A histidine on one of the target's helices sat at the center of this binding site, with side chains from both antibody chains gathered around it. The target was a MarR family transcriptional regulator from Escherichia, and the binder was an antibody Fv.

Target sequence: MISKAWNVKLNSPIQKLVLMALAEKADNKGRVHDASRKEVAAMCELPVHTVHDAFAALMDKGFVCRLDAFSDVYVVMLPEG

Starting design: VH: EVQLEQSGAELMKPGASVKISCKATGYTSDFDIAEWIKQRPGHSLEWIGEIDLEDSDTYYNEKVKGKVTFTADASSNTAYMQLSSLTSEDSAVYYCARHIDTGTYWGQGTTLTVSS VL: DIELTQSPATLSVTPGDSVSLSCRASQSVLDALHWYQQKSHESPRLLIKYATQLMSGIPSRFSGSGSGTDFTLSINSVETEDFGVYFCQQMAQKPLTFGGGTKLDIK

Co-folded model of the target and the binder:
């Protein structure tokens, strides 16, 4: 997960940092079982609403999605390459 | 249709306290941060701090420590800012901004006038 | 606290001119810089988020550039509705801070 995340081009250092934090928290299937914005903000040393914006941007770009509509589990979606 | 409504203008005497409200409607969101911003005439915008509506966690700008208190009522989607020991330096327009899942939205502002 | 220094303080132009407004941070804010427009007696309006991202409903004559410490808001062919005050805001570190503003005046 970490190695693939480093190769993602986001044109945003903040979005990259948040993606790296999520990849660190992800299991071997890319699932993040506790995607606390406050915990990610602490890991990144960023304001929580800045992390929230990056989280939303990563979802819009398809690099993070919810596992399903009723789950608090998120999936880090990294390209094969 | 996200709508923010701040409480109306206030005319207060020095030494009093005032509580400004910021109610949001037209959305559902798991993430909701209320930010408060002060603007004196002829001055720039000054960030006062924030409150998380989910858990009432707060952050205050050091410059306003002891002056302001944030509270929130999640059931009514309303954030509050109380200003204490008012002086003429507290005369300003106070904006509420709500940061939610769909973006950041600004209230119309609340004018506070502190006059002897 | 991160200081944002905006220049010039006032810029007088005629409609049709193109302008650039500067915002400089006392330390790197990465790309976490927003541009707001404020017209008299109105709340601020977000024009550009994260240095370059134009908000929905904002005319394409507005654009943002820069990263780190130096940021620019550009307005191609200023229109009469564009006159007002422009603020930058950093979102990299609490407390959040605003620049002193640039007033865009007619003439």
């Amino acid at each position: 997960m970490i190695s693939k995340a480093w190769n993602v081009k986001l044109n945003s250092p903040i979005q990259k940092l948040v993606l790296m934090a999520l990849a660190e928290k992800a299991d071997n299937k890319g699932r993040v079982h506790d995607a606390s914005r406050k915990e990610v903000a602490a890991m990144c040393e960023l304001p929580v609403h800045t992390v929230h914006d990056a989280f939303a941007a990563l979802m819009d770009k398809g690099f993070v999605c919810r596992l399903d509509a009723f789950s608090d589990v998120y999936v880090v979606m990294l390209p094969e390459g | 249709e996200v709508q923010l409504e701040q409480s109306g203008a206030e005319l207060m005497k020095p030494g009093a306290s005032v509580k400004i409200s910021c109610k949001a409607t037209g959305y559902t969101s798991d993430f909701d941060i209320a930010e408060w911003i002060k603007q004196r005439p002829g001055h720039s915008l000054e960030w006062i701090g924030e409150i998380d509506l989910e858990d009432s966690d707060t952050y205050y700008n050091e410059k306003v420590k002891g002056k302001v208190t944030f509270t929130a009522d999640a059931s009514s989607n309303t954030a509050y800012m109380q200003l204490s020991s008012l002086t003429s330096e507290d005369s300003a327009v106070y904006y509420c901004a709500r940061h939610i899942d769909t973006g950041t939205y600004w209230g119309q502002g609340t004018t506070l006038t502190v006059s002897s | 606290d991160i200081e944002l220094t905006q220049s010039p303080a006032t810029l007088s132009v005629t409609p049709g001119d193109s302008v650039s407004l500067s915002c400089r941070a006392s330390q790197s804010v990465l790309d976490a810089l927003h541009w707001y427009q404020q017209k008299s007696h109105e709340s601020p309006r977000l024009l550009i988020k994260y240095a370059t991202q134009l908000m929905s409903g904002i005319p394409s004559r507005f654009s943002g550039s820069g990263s780190g410490t130096d940021f620019t808001l550009s307005i191609n062919s200023v229109e009469t509705e564009d006159f007002g005050v422009y603020f930058c805001q950093q979102m990299a570190q609490k407390p959040l801070t605003f620049g002193g503003g640039t007033k865009l005046d007619i003439k």

All structures and outcomes here came from computational prediction, and none was confirmed by experiment. Numbering is sequential along each chain, so it differs from standard antibody schemes.

The central histidine was target H49, initially contacted by heavy F31, heavy H99, light M91 and light L96. Each variant was made from the working design, the best one so far, and compared with it.

## Variant 1: light Q53E

Light Q53, in CDR-L2, only grazed target Q15. With Q53E in place, predicted binding fell sharply, and the mutation was dropped. No reliable pose emerged. Glutamate is about the size of glutamine, so the added negative charge was the likelier cause.

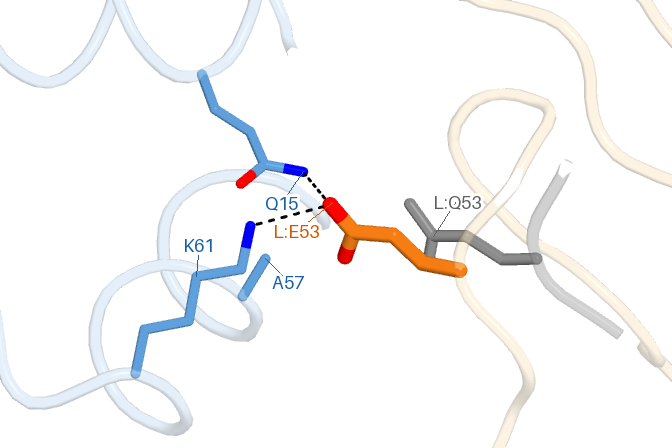
Light Q53E is shown with target Q15, A57 and K61, the old side chain in gray, the new one in orange and the target's residues in blue. These views use one predicted model apiece and draw its polar contacts as dashes; only those that persist from model to model count as bonds in the text.

## Variant 2: heavy D101P

Heavy D101, in CDR-H3, formed a hydrogen bond with target H52. Once D101P was present, the binder's modelled hold loosened. Proline still rested against that histidine but could not hydrogen-bond through its side chain. The lost bond, or a stiffer loop, may have been responsible.

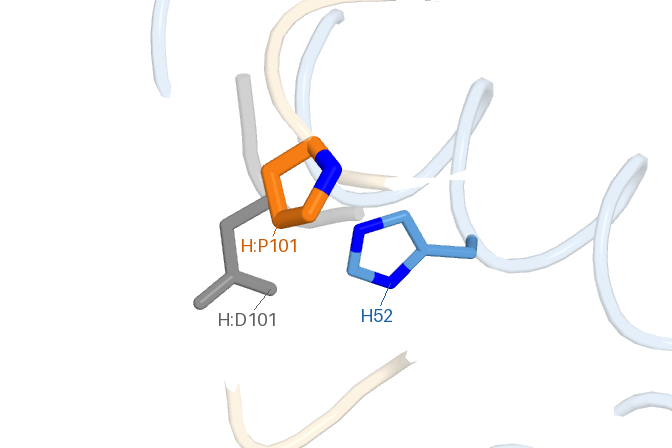
Heavy D101P is shown with target H52.

## Variant 3: heavy D30T and light A92V/P95T

Light A92, in CDR-L3, brushed target E45, L46 and P47, while light P95 and heavy D30 (CDR-H1) had no stable partners. The variant showed a loss in predicted affinity and was set aside. Its pose was uncertain, and no single mutation could be blamed.

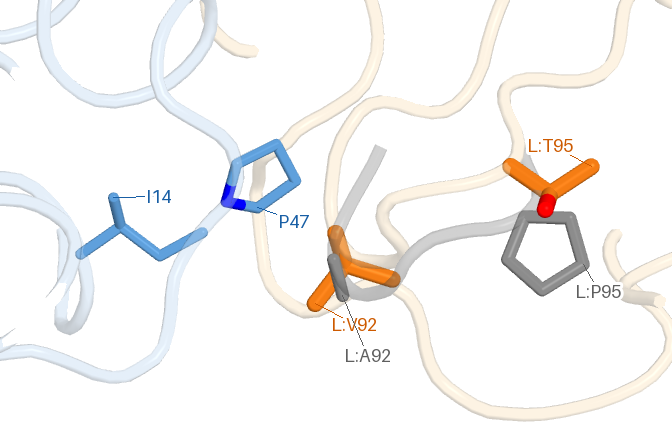
Light A92V/P95T is shown with target I14 and P47.

## Variant 4: heavy F31N

Heavy F31, in CDR-H1, lay against target V48, H49 and H52. When F31N went in, computed affinity fell steeply, so the starting design remained the working design. The new complex could not be placed reliably, but a small polar amide was probably a poor substitute for the ring's broad packing surface.

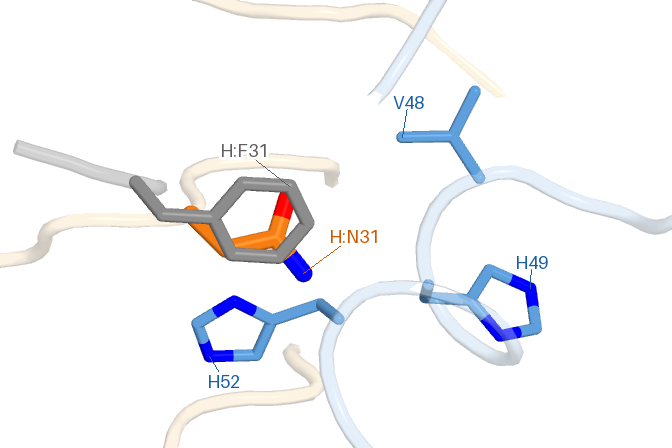
Heavy F31N is shown with target V48, H49 and H52.

## Variant 5: light K94V

Light K94, in CDR-L3, leaned on target P47. With K94V in place, predicted binding rose, and this became the working design.

Valine kept the contact, and a compact hydrocarbon plausibly suited the proline ring better than a long, charged lysine. The heavy chain also shifted. Heavy D30 gained a salt bridge to target R66 and heavy I33 reached target H49, while heavy F31 left target V48 and H49 and heavy D52 lost its bridge to target K38.

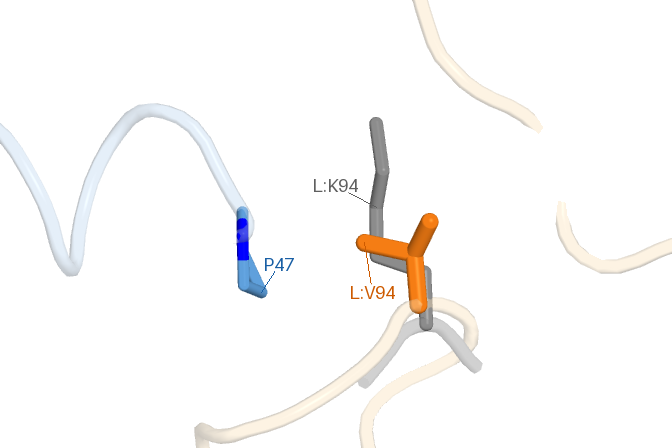
Light K94V is shown with target P47.

## Variant 6: light Y50G

Light Y50, in CDR-L2, packed against target T50 and D53 and hydrogen-bonded to the latter. With Y50G present, the predicted grip weakened. Glycine made no lasting contact, and heavy H99 also lost its hydrogen bond to target D53. Stripping partners from that aspartate likely contributed.

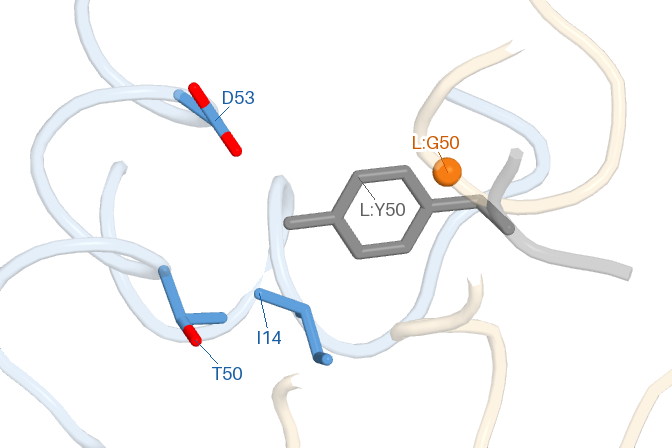
Light Y50G is shown with target I14, T50 and D53.

## Variant 7: heavy T28N/D32E and light M91V

Heavy T28 and D32, in CDR-H1, had no consistent target contacts. Light M91, in CDR-L3, touched target H49 and made a backbone hydrogen bond to target T50. The combination brought a gain in computed affinity, and all three mutations were carried forward.

Valine preserved both of methionine's contacts, and the two new heavy residues still had no steady partners. Elsewhere, heavy D52 gained a hydrogen bond to target H52 and heavy Y59 met target V48, while the salt bridges from heavy D30 to target R66 and heavy D55 to target K38 disappeared. No mutation was tested alone, so the credit belonged to the set.

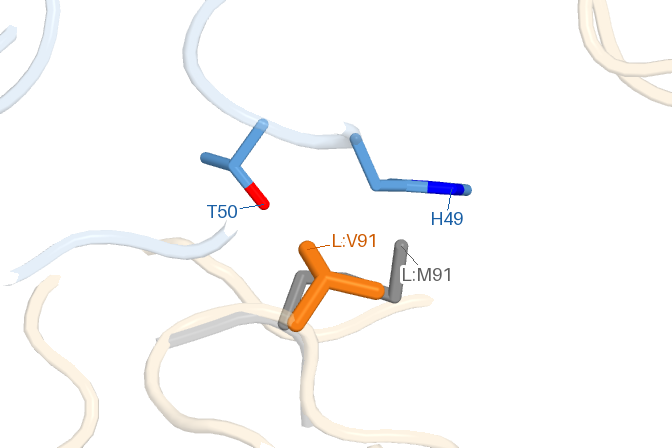
Light M91V is shown with target H49 and T50.

## Variant 8: heavy F31L

Heavy F31 now rested on target H52 and A56. When F31L was introduced, predicted affinity fell. Leucine lay against target R37 and made a backbone hydrogen bond to target H52, while heavy I33 lost target H49. Hydrophobicity alone apparently could not replace a flat aromatic ring.

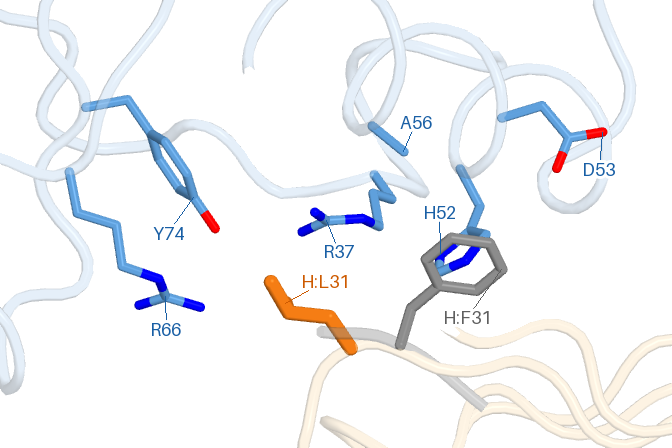
Heavy F31L is shown with target residues including R37, H52 and A56.

## Variant 9: light D31N

Light D31, in CDR-L1, sat against target P13. With D31N in place, modelled binding dropped sharply. Asparagine only skimmed target S12 and I14. Across the interface, heavy I33 lost target H49 and H52, although heavy D30 and F31 gained contacts. Since the side chain's shape hardly changed, its charge may have helped position the binder.

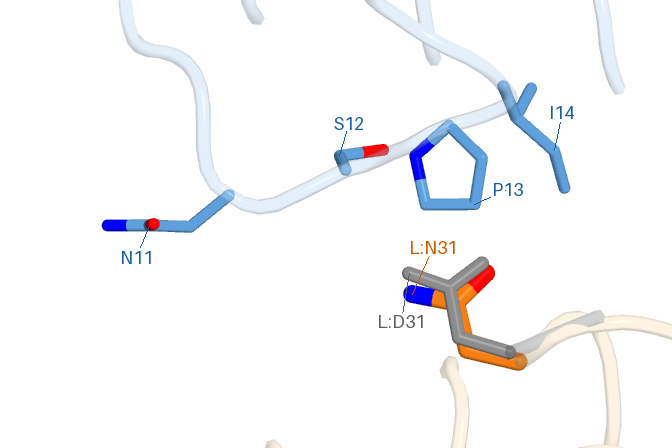
Light D31N is shown with target N11, S12, P13 and I14.

## Variant 10: heavy F31D and light L30S/D31N

Heavy F31 contacted target H52 and A56, while in CDR-L1 light L30 touched target I14 and light D31 touched target P13. With all three mutations present, the expected hold loosened greatly, and no dependable pose was found. Two hydrophobic side chains had become polar, but light D31N had been very costly alone, so their share was unknown.

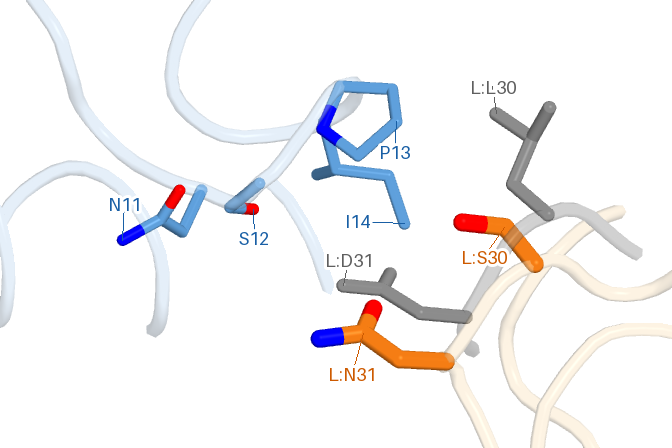
Light L30S/D31N is shown with target N11, S12, P13 and I14.

## Variant 11: light Y50H

Light Y50 still lay across target T50 and D53, hydrogen-bonded to the aspartate. Y50H produced a large loss in predicted affinity. Histidine touched only target D53, without the hydrogen bond. Both replacements suggested that tyrosine's reach and hydroxyl mattered, though the contacts did not explain why histidine cost more than glycine had in an earlier working design.

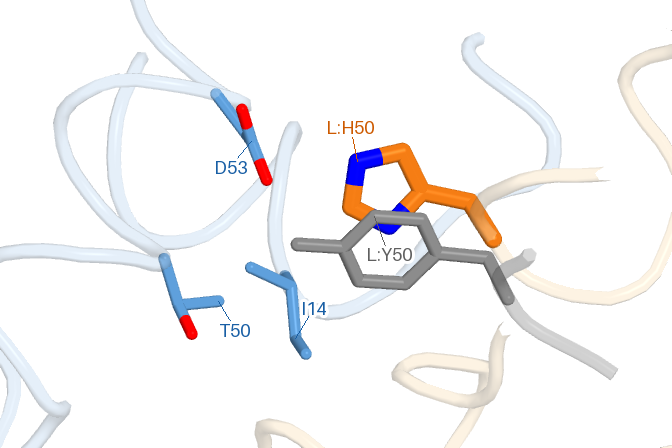
Light Y50H is shown with target I14, T50 and D53.

## Variant 12: light V91H

Light V91 packed against target H49, with a backbone hydrogen bond to target T50. When V91H went in, computed affinity fell steeply. Both contacts survived, and light Y50 even gained target I14, so the contacts offered no explanation. Perhaps a polar ring fitted poorly where nonpolar methionine and valine had been accommodated.

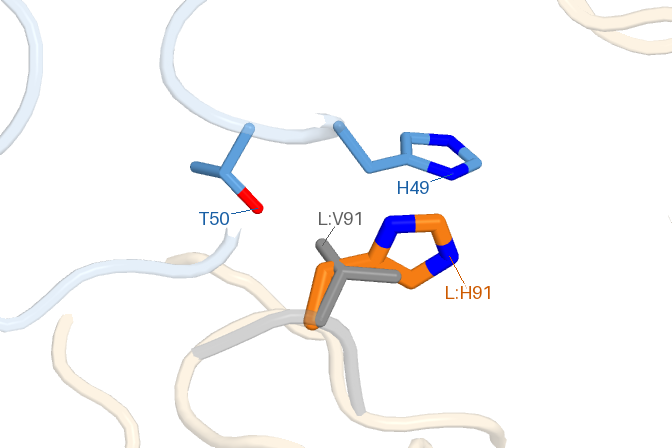
Light V91H is shown with target H49 and T50.

## Variant 13: heavy F31Q

The ring of heavy F31 covered target H52 and A56. With F31Q in place, predicted binding declined. The glutamine made backbone hydrogen bonds with target R37 and H52 and another hydrogen bond with target Y74. Polar groups must shed water to form such bonds, which may be why these did not repay the lost aromatic packing.

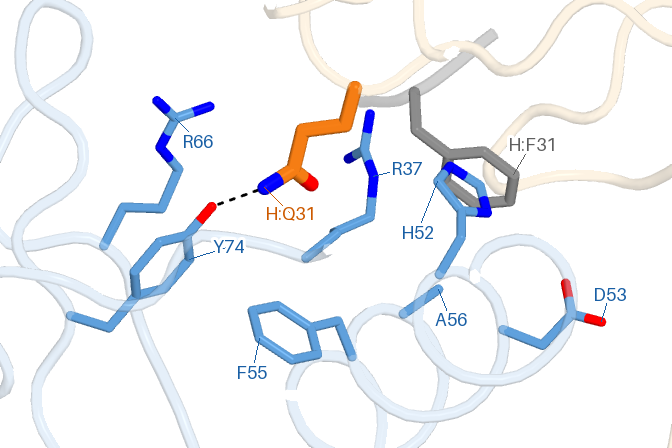
Heavy F31Q is shown with target residues including R37, H52, A56 and Y74.

## Variant 14: light L30F

Light L30 made a hydrophobic contact with target I14. With L30F present, the modelled hold stayed about the same, and leucine was retained. Phenylalanine reached both target P13 and I14, suggesting that there was room for a larger nonpolar group but little reward for it.

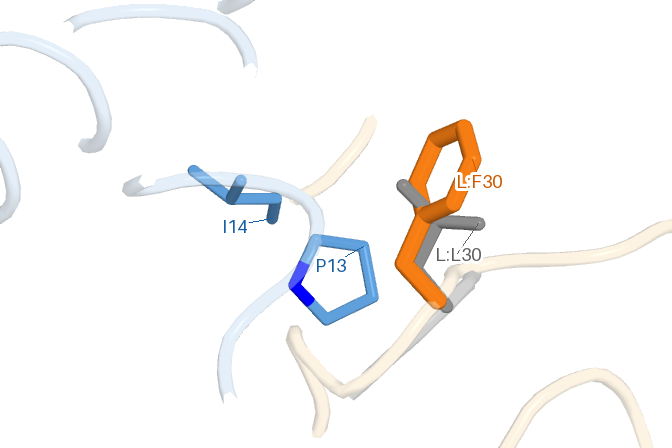
Light L30F is shown with target P13 and I14.

## Variant 15: light D31Y

The partner of light D31 was still target P13. D31Y gave a large loss in computed affinity. Tyrosine found no stable contact, and the heavy chain's contacts rearranged, with heavy I33 losing target H49 and heavy Y59 losing target V48. Together with D31N, this pointed to a need for a small acidic residue, although no salt bridge accounted for it.

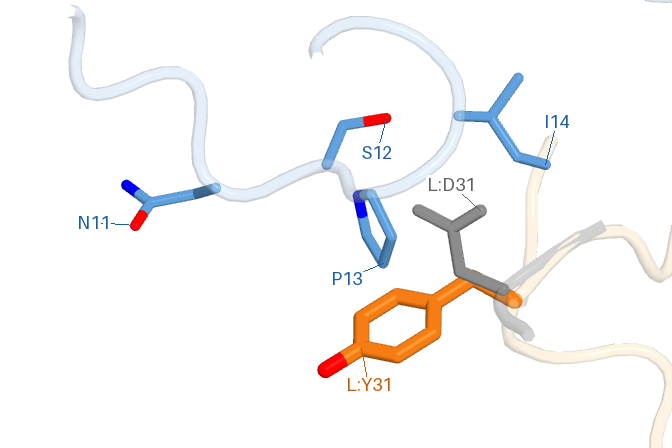
Light D31Y is shown with target N11, S12, P13 and I14.

## Variant 16: heavy I33Y

Heavy I33, in CDR-H1, nestled against target H49 and H52. When I33Y was introduced, predicted affinity fell sharply. Tyrosine met target V48 instead, and the hydrogen bonds from heavy D52 to target H52 and heavy H99 to target D53 were lost. The bulky ring probably crowded the middle of the interface.

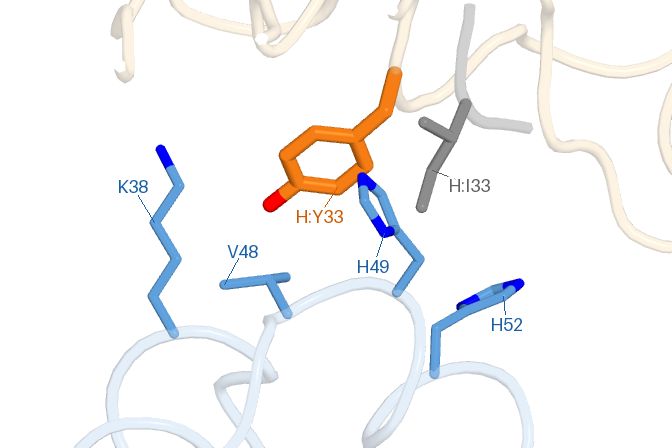
Heavy I33Y is shown with target K38, V48, H49 and H52.

## Variant 17: heavy G103N

Heavy G103, in CDR-H3, had no persistent contact with the target. With G103N in place, predicted binding rose, and the mutation joined the working design.

Asparagine had no steady target partner either. However, heavy D30 regained its salt bridge to target R66 and met target F70, and heavy F31 reached target F55. Hydrogen bonds from heavy D52 and H99 were lost, as was the bridge from heavy D57 to target K38. The benefit was presumably indirect, perhaps because replacing a flexible glycine altered the loop and the binder's seating.

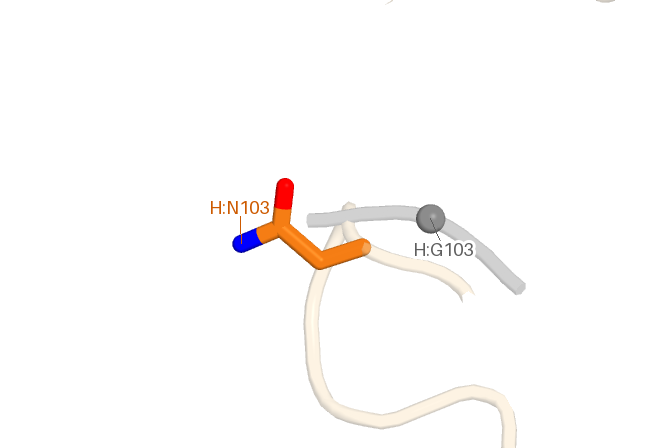
Heavy G103N is shown with the old binder laid onto the new pose.

## Variant 18: heavy I33L

Heavy I33 now touched target V48 and H52. With I33L present, the predicted hold was essentially unchanged, so isoleucine stayed. Leucine contacted target H49 and H52, while heavy E50 lost a hydrogen bond to the backbone of target H49. An aliphatic side chain of equal size seemed to fit where tyrosine had not.

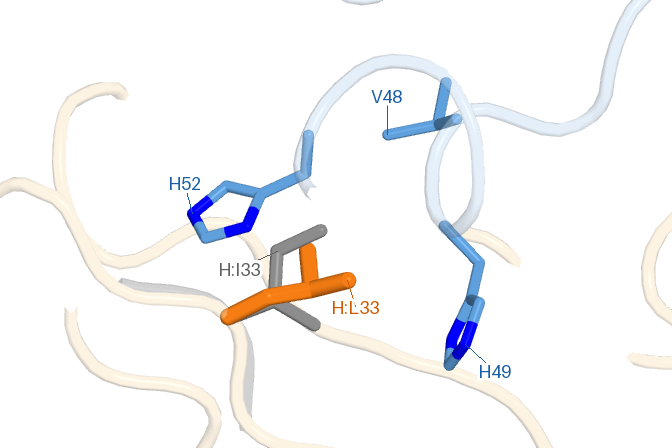
Heavy I33L is shown with target V48, H49 and H52.

## The resulting design

The best design overall was variant 17, carrying heavy T28N/D32E/G103N and light M91V/K94V. Its predicted binding was far better than that of the starting design, and its interface was modelled with confidence.

Final design: VH: EVQLEQSGAELMKPGASVKISCKATGYNSDFEIAEWIKQRPGHSLEWIGEIDLEDSDTYYNEKVKGKVTFTADASSNTAYMQLSSLTSEDSAVYYCARHIDTNTYWGQGTTLTVSS VL: DIELTQSPATLSVTPGDSVSLSCRASQSVLDALHWYQQKSHESPRLLIKYATQLMSGIPSRFSGSGSGTDFTLSINSVETEDFGVYFCQQVAQVPLTFGGGTKLDIK

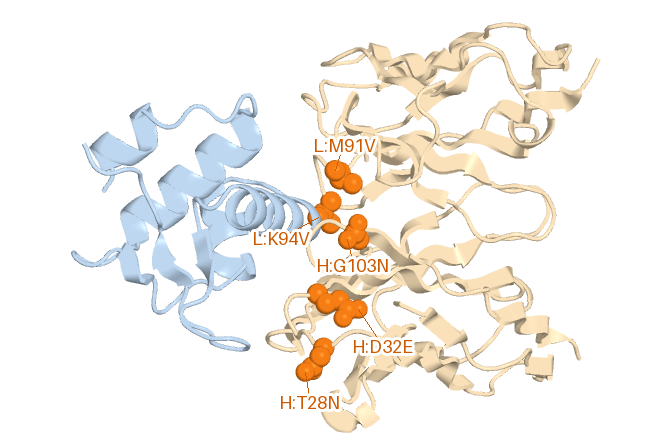
The whole final complex is shown with the target in pale blue, the binder in pale orange and the side chains that differ from the start as orange spheres.

## What the predictions favored

At the center, the predictions favored modest nonpolar side chains around the target's stretch from P47 to H52. These were valine at light 94, valine at light 91 (adopted as part of a set), and isoleucine or leucine at heavy 33. Heavy E50, heavy H99 and light L96 completed the surroundings of target H49.

Two aromatic residues outperformed every replacement tried. Heavy F31 ended up against target H52, F55, A56, M59 and Y74, and light Y50 combined packing with a hydrogen bond to target D53. Light 30 accepted leucine or phenylalanine beside target I14. Aspartate at light 31 and asparagine at heavy 103 were also preferred, although neither made a steady contact in the final complex.

Complementary charges surrounded this core. Heavy D30, D52 and E54 paired with the target's R37 and R66 patch, and light K49 paired with target D53, though none of these was tested alone.

The predictions disfavored removing either aromatic residue, putting tyrosine at heavy 33 or histidine at light 91, replacing light D31, and introducing glutamate at light 53 or proline at heavy 101. Extra contacts did not guarantee better predicted binding, and the size and chemistry of each side chain appeared to matter more.